# Reading the interface of a minibinder against a methyltransferase

The starting design is an 83-residue minibinder with three helices, set against a type 11 methyltransferase from the Parcubacteria group.

Target sequence: MKSIGPSQYRIFRKLYKNAAKEMCKDCADFVLPNSKILDFGCGSGTVGKEFEIFFNGEILGVDVIDNRIEDMKFIKYNGEDLSFLESNYFDITLINFVLHHCKNPKELLKEIRRVSKGTIILYENLPEGPLSKIMCFLHGVSFAKLFQKNKETGKFFTKKEWEDIFKELGLEVIHSKKVSAWFNPMKEHLFILKKGV

Starting design: SLARLFSLLFYLSFSFTDKAEEFFERRDENGDDDGDEEDFRRFLRRRADFAERTLRRFGVSEKDRALLRFIFFWFVVDTLRFR

Predicted starting complex, target first:
């Protein structure tokens, strides 16, 4: 049966699956087998599906558009809140390069905190340095044009700005790691967060 | 100068985005076939050739062209990788 996702994801599927496997390895010390995992902003589903396989977990994908090329449980939502999801339900909440495309990223992260039992995995691009700022800007504009039809170009926060947001929301950073190669102009960073007291 | 190189990067990135929109809209309308991978490689070759001609026309050195091709490759991969 043919996949029904956008052609760009199918063309790059192997590359993206390999990247997703590396993400699973980077998260392995923080994810227990058989965890209930929320993939917030799941996109093509490639990362969420790989987490489901790698950790023998139960994944639920949530996005404003259904662009999946992988079979997985999915809910399309309105982009505003997660009121349809139960509080303290997911063992792991995965947010892979999504919040910089959201209109209200802090409010959405607050909702993610509510539905999480304790562990949140956040990947983001950090616009630190002149080249990285330019690349983040170009990424935001290109994404808005190709997927959001010029609605918003996105908001990229620095590492310190993210840390300030986490503190404000009562989220403790238990792991923080640069996950991009030194030569990659798109700086990629992993935060693993725990709900505070 | 550095400002000129960034301006060329912006121009090439926007040109790519316009052409990529055309390419993917056509494919998404048709439900996507296995032949799309070869067509996409041909599309990328044409974009790379356009970028190379543009950089040469503006007198960009071979070293700087190699750097901009590398940066542009990562831009394409990252732009298409995640939402």
């Amino acid at each position: 049966m043919k996949s029904i996702g956008p052609s760009q994801y199918r063309i790059f599927r192997k590359l993206y699956k390999n990247a997703a496997k590396e993400m699973c390895k980077d998260c392995a010390d923080f994810v227990l087998p058989n965890s209930k995992i929320l993939d917030f902003g799941c996109g093509s589903g490639t990362v969420g599906k790989e987490f489901e396989i790698f950790f023998n977990g139960e994944i639920l994908g949530v996005d404003v558009i259904d662009n999946r090329i992988e079979d997985m449980k999915f809910i399309k939502y309105n982009g505003e809140d997660l009121s349809f999801l139960e509080s303290n339900y997911f063992d792991i909440t995965l947010i892979n390069f999504v919040l910089h495309h959201c209109k209200n990223p802090k409010e959405l992260l607050k909702e993610i905190r509510r539905v999480s039992k304790g562990t949140i995995i956040l990947y983001e691009n950090l616009p630190e340095g002149p080249l990285s700022k330019i690349m983040c800007f170009l990424h935001g504009v290109s994404f808005a044009k190709l997927f959001q039809k010029n609605k918003e170009t996105g908001k990229f926060f620095t590492k310190k700005e993210w840390e300030d947001i986490f503190k404000e929301l009562g989220l403790e950073v238990i792991h923080s790691k640069k996950v991009s190669a030194w030569f990659n102009p798109m700086k990629e960073h992993l935060f693993i967060l725990k709900k505070g007291v | 100068s550095l400002a000129r190189l960034f301006s060329l990067l912006f121009y090439l990135s926007f040109s790519f985005t316009d052409k990529a929109e055309e390419f993917f809209e056509r494919r998404d309308e048709n439900g996507d076939d296995d032949g799309d991978e070869e067509d996409f490689r041909r599309f990328l070759r044409r974009r790379a050739d356009f970028a190379e001609r543009t950089l040469r026309r503006f007198g960009v050195s071979e070293k700087d062209r190699a750097l901009l091709r590398f940066i542009f490759f990562w831009f394409v991969v990252d732009t298409l990788r995640f939402r």

The structures and effects described here come from a structural model, so they are plausible predictions that no experiment has checked.

Binder helix 1 lies along a target helix. Its F6, F10, S13 and F14 cover a greasy strip formed by the target's I134, L138 and V141, while its T17, D18 and E21 meet the target's S142, K145 and L146. Helix 2 rests F40 against the target's I11 and F12. Helix 3 sets I71 and F75 against the target's M135, and F70 and W74 against the target loop around F183.

Each variant makes one or two swaps in the working design, the best design so far, and is compared with it.

## The polar side of helices 1 and 2

The first variant, D36E, is predicted to be damaging. Binder D36, in helix 2, only grazes the target's S7 and I11, and with glutamate there the model cannot place the binder reliably. The swap keeps the charge and adds just one methylene, so these faint contacts leave the result unexplained.

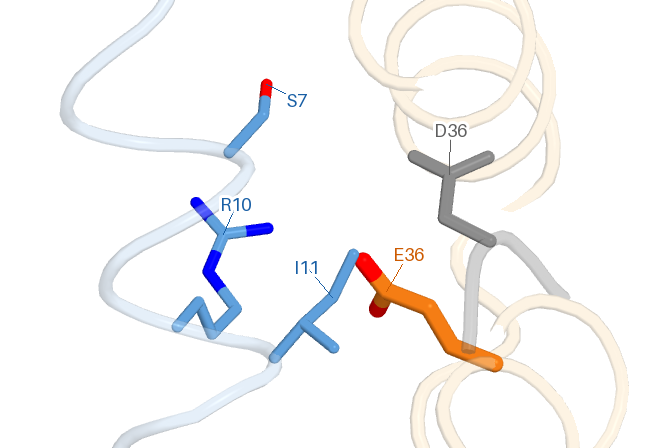
D36E near the target's S7, R10 and I11, with the old side chain in gray, the new one in orange and target residues in blue. Dashes in these pictures mark polar contacts in a single prediction; the text counts only contacts that most of the models share.

With T17Y, predicted binding is weaker. Binder T17 hydrogen bonds to the target's S142 and nestles against K145 and L146, whereas the tyrosine variant has no dependable docking arrangement. Tyrosine also has a hydroxyl, but carries it at the far end of a large ring, probably too far out to serve in this snug spot.

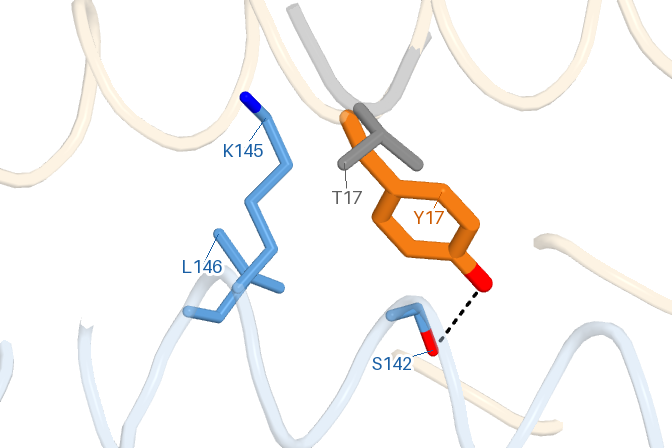
T17Y beside the target's S142, K145 and L146.

E25G lowers predicted affinity. Binder E25 forms a salt bridge with the target's K149, and with glycine the binder's placement becomes uncertain. Removing the charge could be responsible, as could putting so flexible a residue into helix 1. The working design is still the starting sequence.

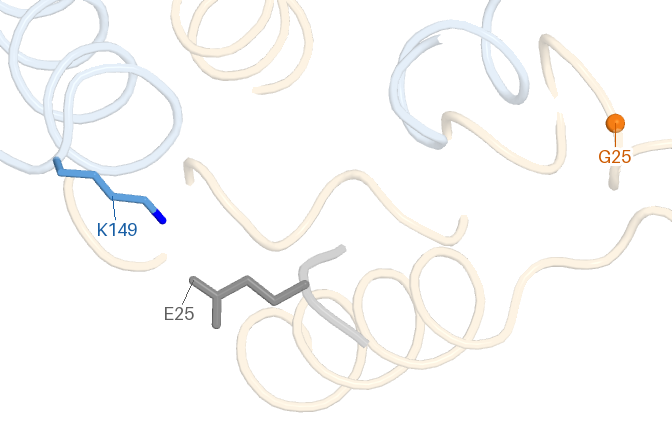
E25G and the target's K149, with the variant laid onto the earlier design's pose.

## Helix 3 and the tail

The pair I71L and D78K is predicted to be advantageous. At binder position 71, leucine keeps isoleucine's contacts with the target's L131 and M135 and also reaches P185. At position 78, aspartate sits close to the target's E188, one negative charge beside another. Lysine turns this into a salt bridge, hydrogen bonds to the target's N125, and lies along H139 while still touching M186.

Nearby, binder F75 and T79 now engage the target's H139, and binder A20 meets the target's L146. The bridge from binder E25 to the target's K149 disappears, so it is evidently not essential. Relief of the charge repulsion is an appealing explanation for the gain, but neither swap is tested alone. Both go into the working design.

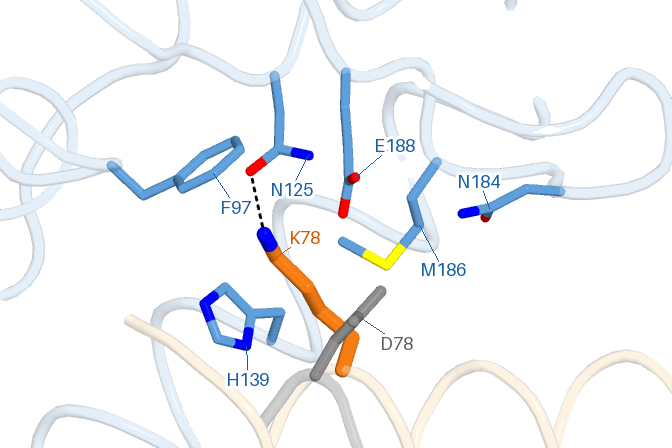
D78K among the target's N125, H139, M186 and E188.

Combining L71F with R83Q gives what is expected to be a weaker binder. Binder F71 touches the same target residues as leucine does. At the binder's tip, R83 hydrogen bonds to the backbone of the target's G41 and lies against F97 and F143. The shorter, neutral glutamine gives up G41 and F143, though it keeps F97 and a backbone hydrogen bond to H139.

Binder F75 and T79 also lose the target's H139, and binder R81 loses its backbone hydrogen bond to the target's Y16. Either the bulkier ring or the shorter tip could be loosening helix 3, and neither swap is kept.

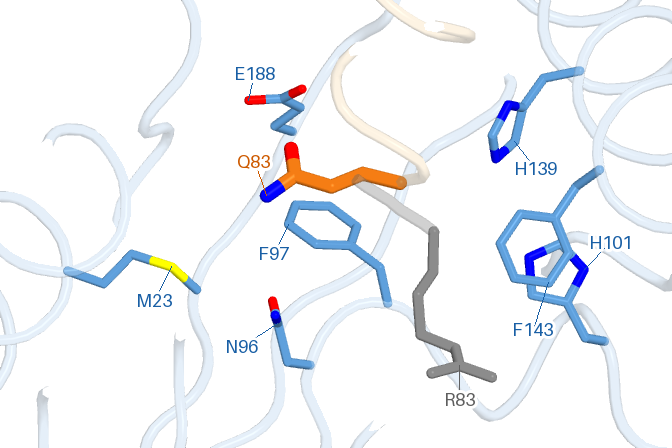
R83Q with the target's F97, H139 and F143 among its surroundings.

## Along helix 1

Predicted affinity is lower for S13D with D28E, and the model finds no settled position for this variant. Binder S13 sits against the target's L138, where aspartate would bring a charge onto an oily surface. Binder D28 by now only brushes the target's P6. That makes S13D the likelier cause, although the pair cannot establish it.

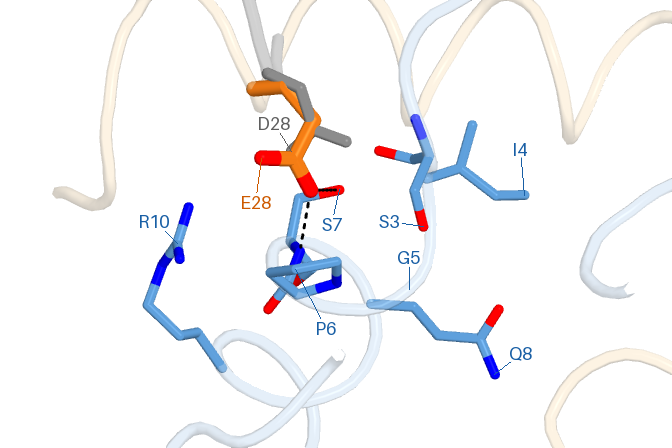
D28E near the target's P6, S7 and Q8.

For F6Y, predicted binding is stronger, and the swap joins the working design. Either ring rests on the target's I134, and the added hydroxyl has no evident partner. Further along, binder F24 gains the target's L146 while binder F14 loses the target's V141. The helix may be seated a little differently, but the local contacts do not account for the improvement.

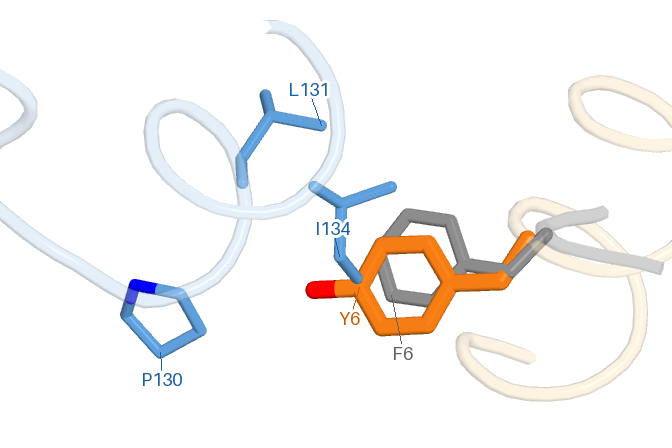
F6Y beside the target's P130, L131 and I134.

Changing the same position again, Y6L is predicted to be damaging. Leucine still touches the target's I134, but the more distant changes reverse: binder F14 regains the target's V141, and binder F24 leaves the target's L146. Binder D33 also picks up a salt bridge to the target's R10. Tyrosine stays. Since it outdoes both phenylalanine and leucine, this site may suit a ring with a polar tip more than a purely greasy side chain.

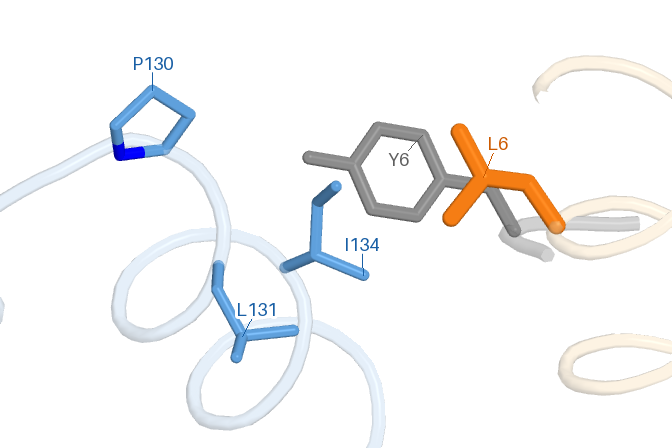
Y6L beside the target's P130, L131 and I134.

## Around the target's F12 and L138

E37Q together with L80V is expected to be a much weaker binder, and its position on the target is left unresolved. Binder E37 has no consistent target contact in the working design, while binder L80 leans on the target's F12. Valine is shorter and less comfortable in a helix, so it may fail to fill that space. The loss of charge at position 37 could matter too.

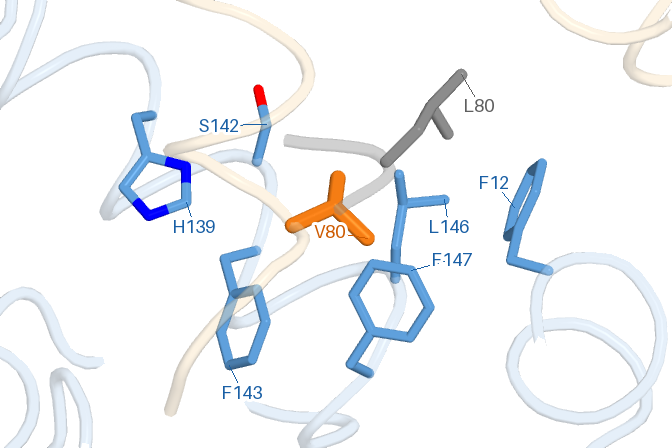
L80V near the target's F12, F143 and F147, with the variant laid onto the earlier design's pose.

F10I with S13V is predicted to be tolerated, with about the same affinity. Binder F10 spans the target's I134 and L138, whereas isoleucine reaches only L138. Binder V13 touches that same leucine, as serine does. Elsewhere, binder F14 regains the target's V141, binder F24 trades the target's L146 for S7, and binder D33 pairs with the target's R10.

The strip seems to accept these nonpolar substitutes, though a gain from one could mask a loss from the other. The working design is unchanged.

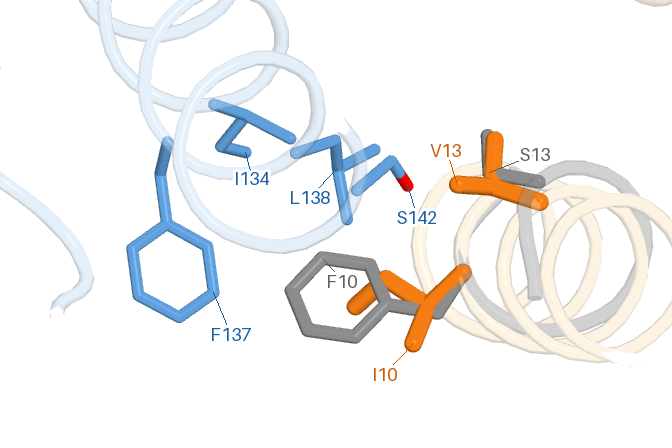
F10I and S13V along the target's I134, F137, L138 and S142.

Predicted binding is far weaker for D33P with R83Q. Binder D33, a loop residue, has no lasting contact in the working design, and proline merely skims the target's I4. Binder position 83 leaves the target's F97 and H139 for C42, and the whole binder shifts.

Binder F73, V76 and V77 find the target's L15 or F12, but binder L9, F40 and W74 lose the target's L138, I11 and P185, respectively. Proline may constrain the loop awkwardly. R83Q has now appeared in two setbacks, which casts suspicion on it without isolating it.

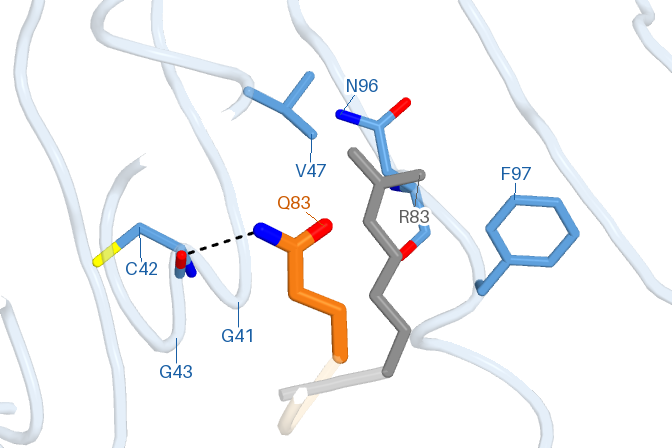
R83Q near the target's G41, C42 and F97, with the old binder laid onto the new pose.

F14Y is predicted to be severely damaging. Binder F14 lies against the target's L138, and with tyrosine the model no longer arrives at a trustworthy complex. The hydroxyl may be forced into nonpolar surroundings with nothing to bond to. The chemical change that helps at binder position 6 thus has the opposite effect two turns along the helix.

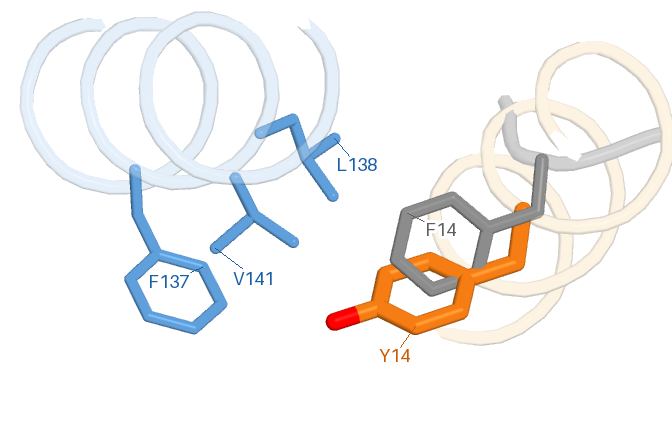
F14Y beside the target's F137, L138 and V141.

## Where helices 1 and 3 meet the target

L71M leaves predicted affinity essentially unchanged. Binder L71 touches the target's L131, M135 and P185, and methionine retains only L131. Meanwhile, binder E21 and E25 reach the target's K2, with E21 forming a salt bridge, and binder F24 loses the target's L146. These changes may offset one another, or position 71 may simply allow some latitude. Leucine remains in the working design.

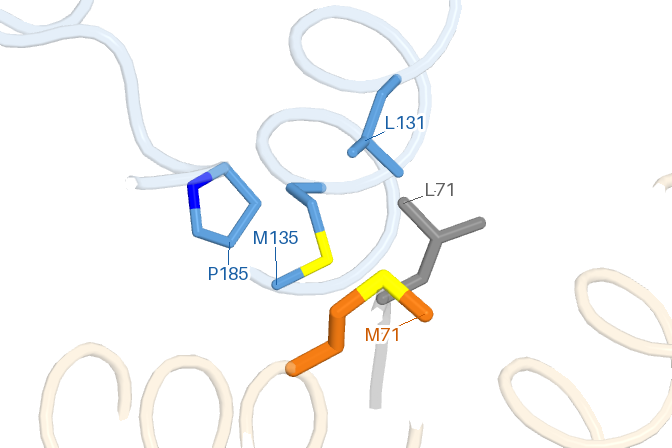
L71M among the target's L131, M135 and P185.

With T17V, predicted affinity is lower. Valine is nearly threonine's shape and still touches the target's S142, K145 and L146, but it cannot hydrogen bond to S142. Binder E21 slides from the target's K145 to L146, and binder F24 and F75 lose the target's L146 and H139, respectively. Taken with T17Y, this suggests that the site needs both a compact side chain and a well-placed hydroxyl.

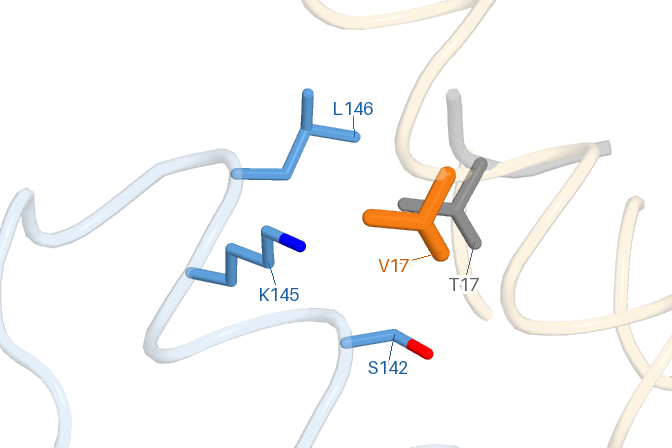
T17V beside the target's S142, K145 and L146.

R81G is expected to be a much stronger binder, and it becomes the working design. Binder R81 bridges to the target's E188 in the starting design, but by this stage it has only glancing contact with L15, Y16 and E188. Glycine is likewise just within reach of the target's Y9, F12 and Y16.

The gains appear elsewhere. Binder V77 meets the target's F12, T79 meets its F143 and F10 meets its F137, although binder R83 lets go of the target's F97. Removing a bulky, underused side chain, or freeing the backbone near the helix end, plausibly lets the neighbours settle more closely.

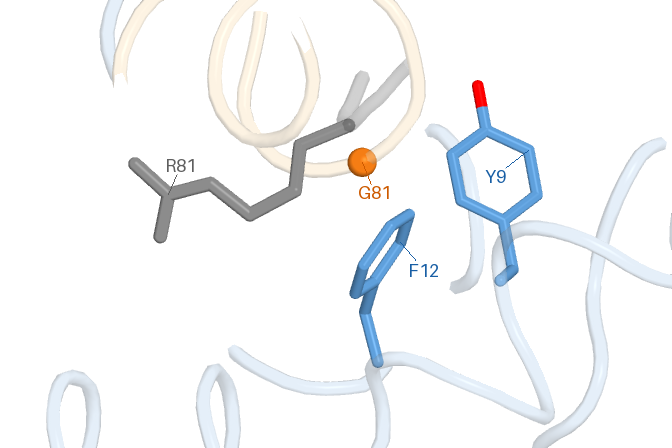
R81G near the target's Y9 and F12, with the old binder laid onto the new pose.

## What this target wants

The best design overall carries F6Y, I71L, D78K and R81G. Its predicted binding is much stronger than that of the starting design, and its interface is modelled with confidence.

Final design: SLARLYSLLFYLSFSFTDKAEEFFERRDENGDDDGDEEDFRRFLRRRADFAERTLRRFGVSEKDRALLRFLFFWFVVKTLGFR

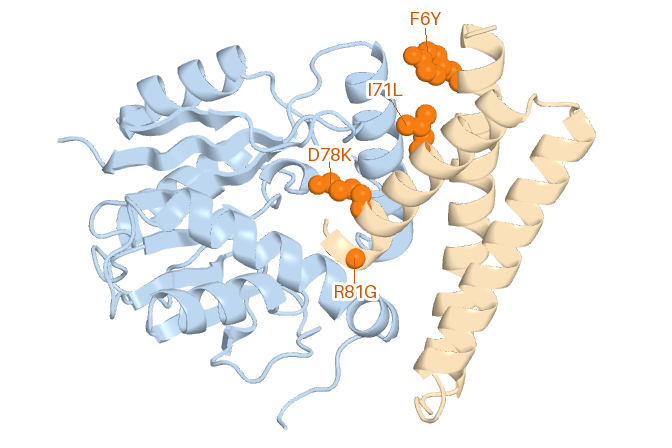
The final complex, with the target in pale blue, the binder in pale orange and the side chains that differ from the start as orange spheres.

The predictions favor a largely nonpolar helix 1 face over the target's I134, F137 and L138, with tyrosine at binder position 6 and phenylalanine at 14. Binder positions 10 and 13 accept isoleucine and valine together. Binder position 17 is best as threonine, bonding to the target's S142, with the acidic D18 and E21 pairing with the target's K145.

On helix 3, the favored design sets the aromatic F70 and W74 against the target's F183 to P185 loop, and F75 against its L138 and H139. Leucine or methionine suits binder position 71. Lysine at 78, introduced alongside L71, complements the target's N125 and E188, and glycine is strongly preferred to arginine at 81. Binder L80 and R83 look worth keeping, with R83 finishing in a salt bridge to the target's D63, though both were changed only in pairs.

The predictions argue against tyrosine at binder position 14 or 17, removing the hydroxyl at 6 or 17, glycine at 25 and glutamate at 36. More tentatively, they warn against a charge facing the target's L138, an acid beside its E188, and proline at binder position 33.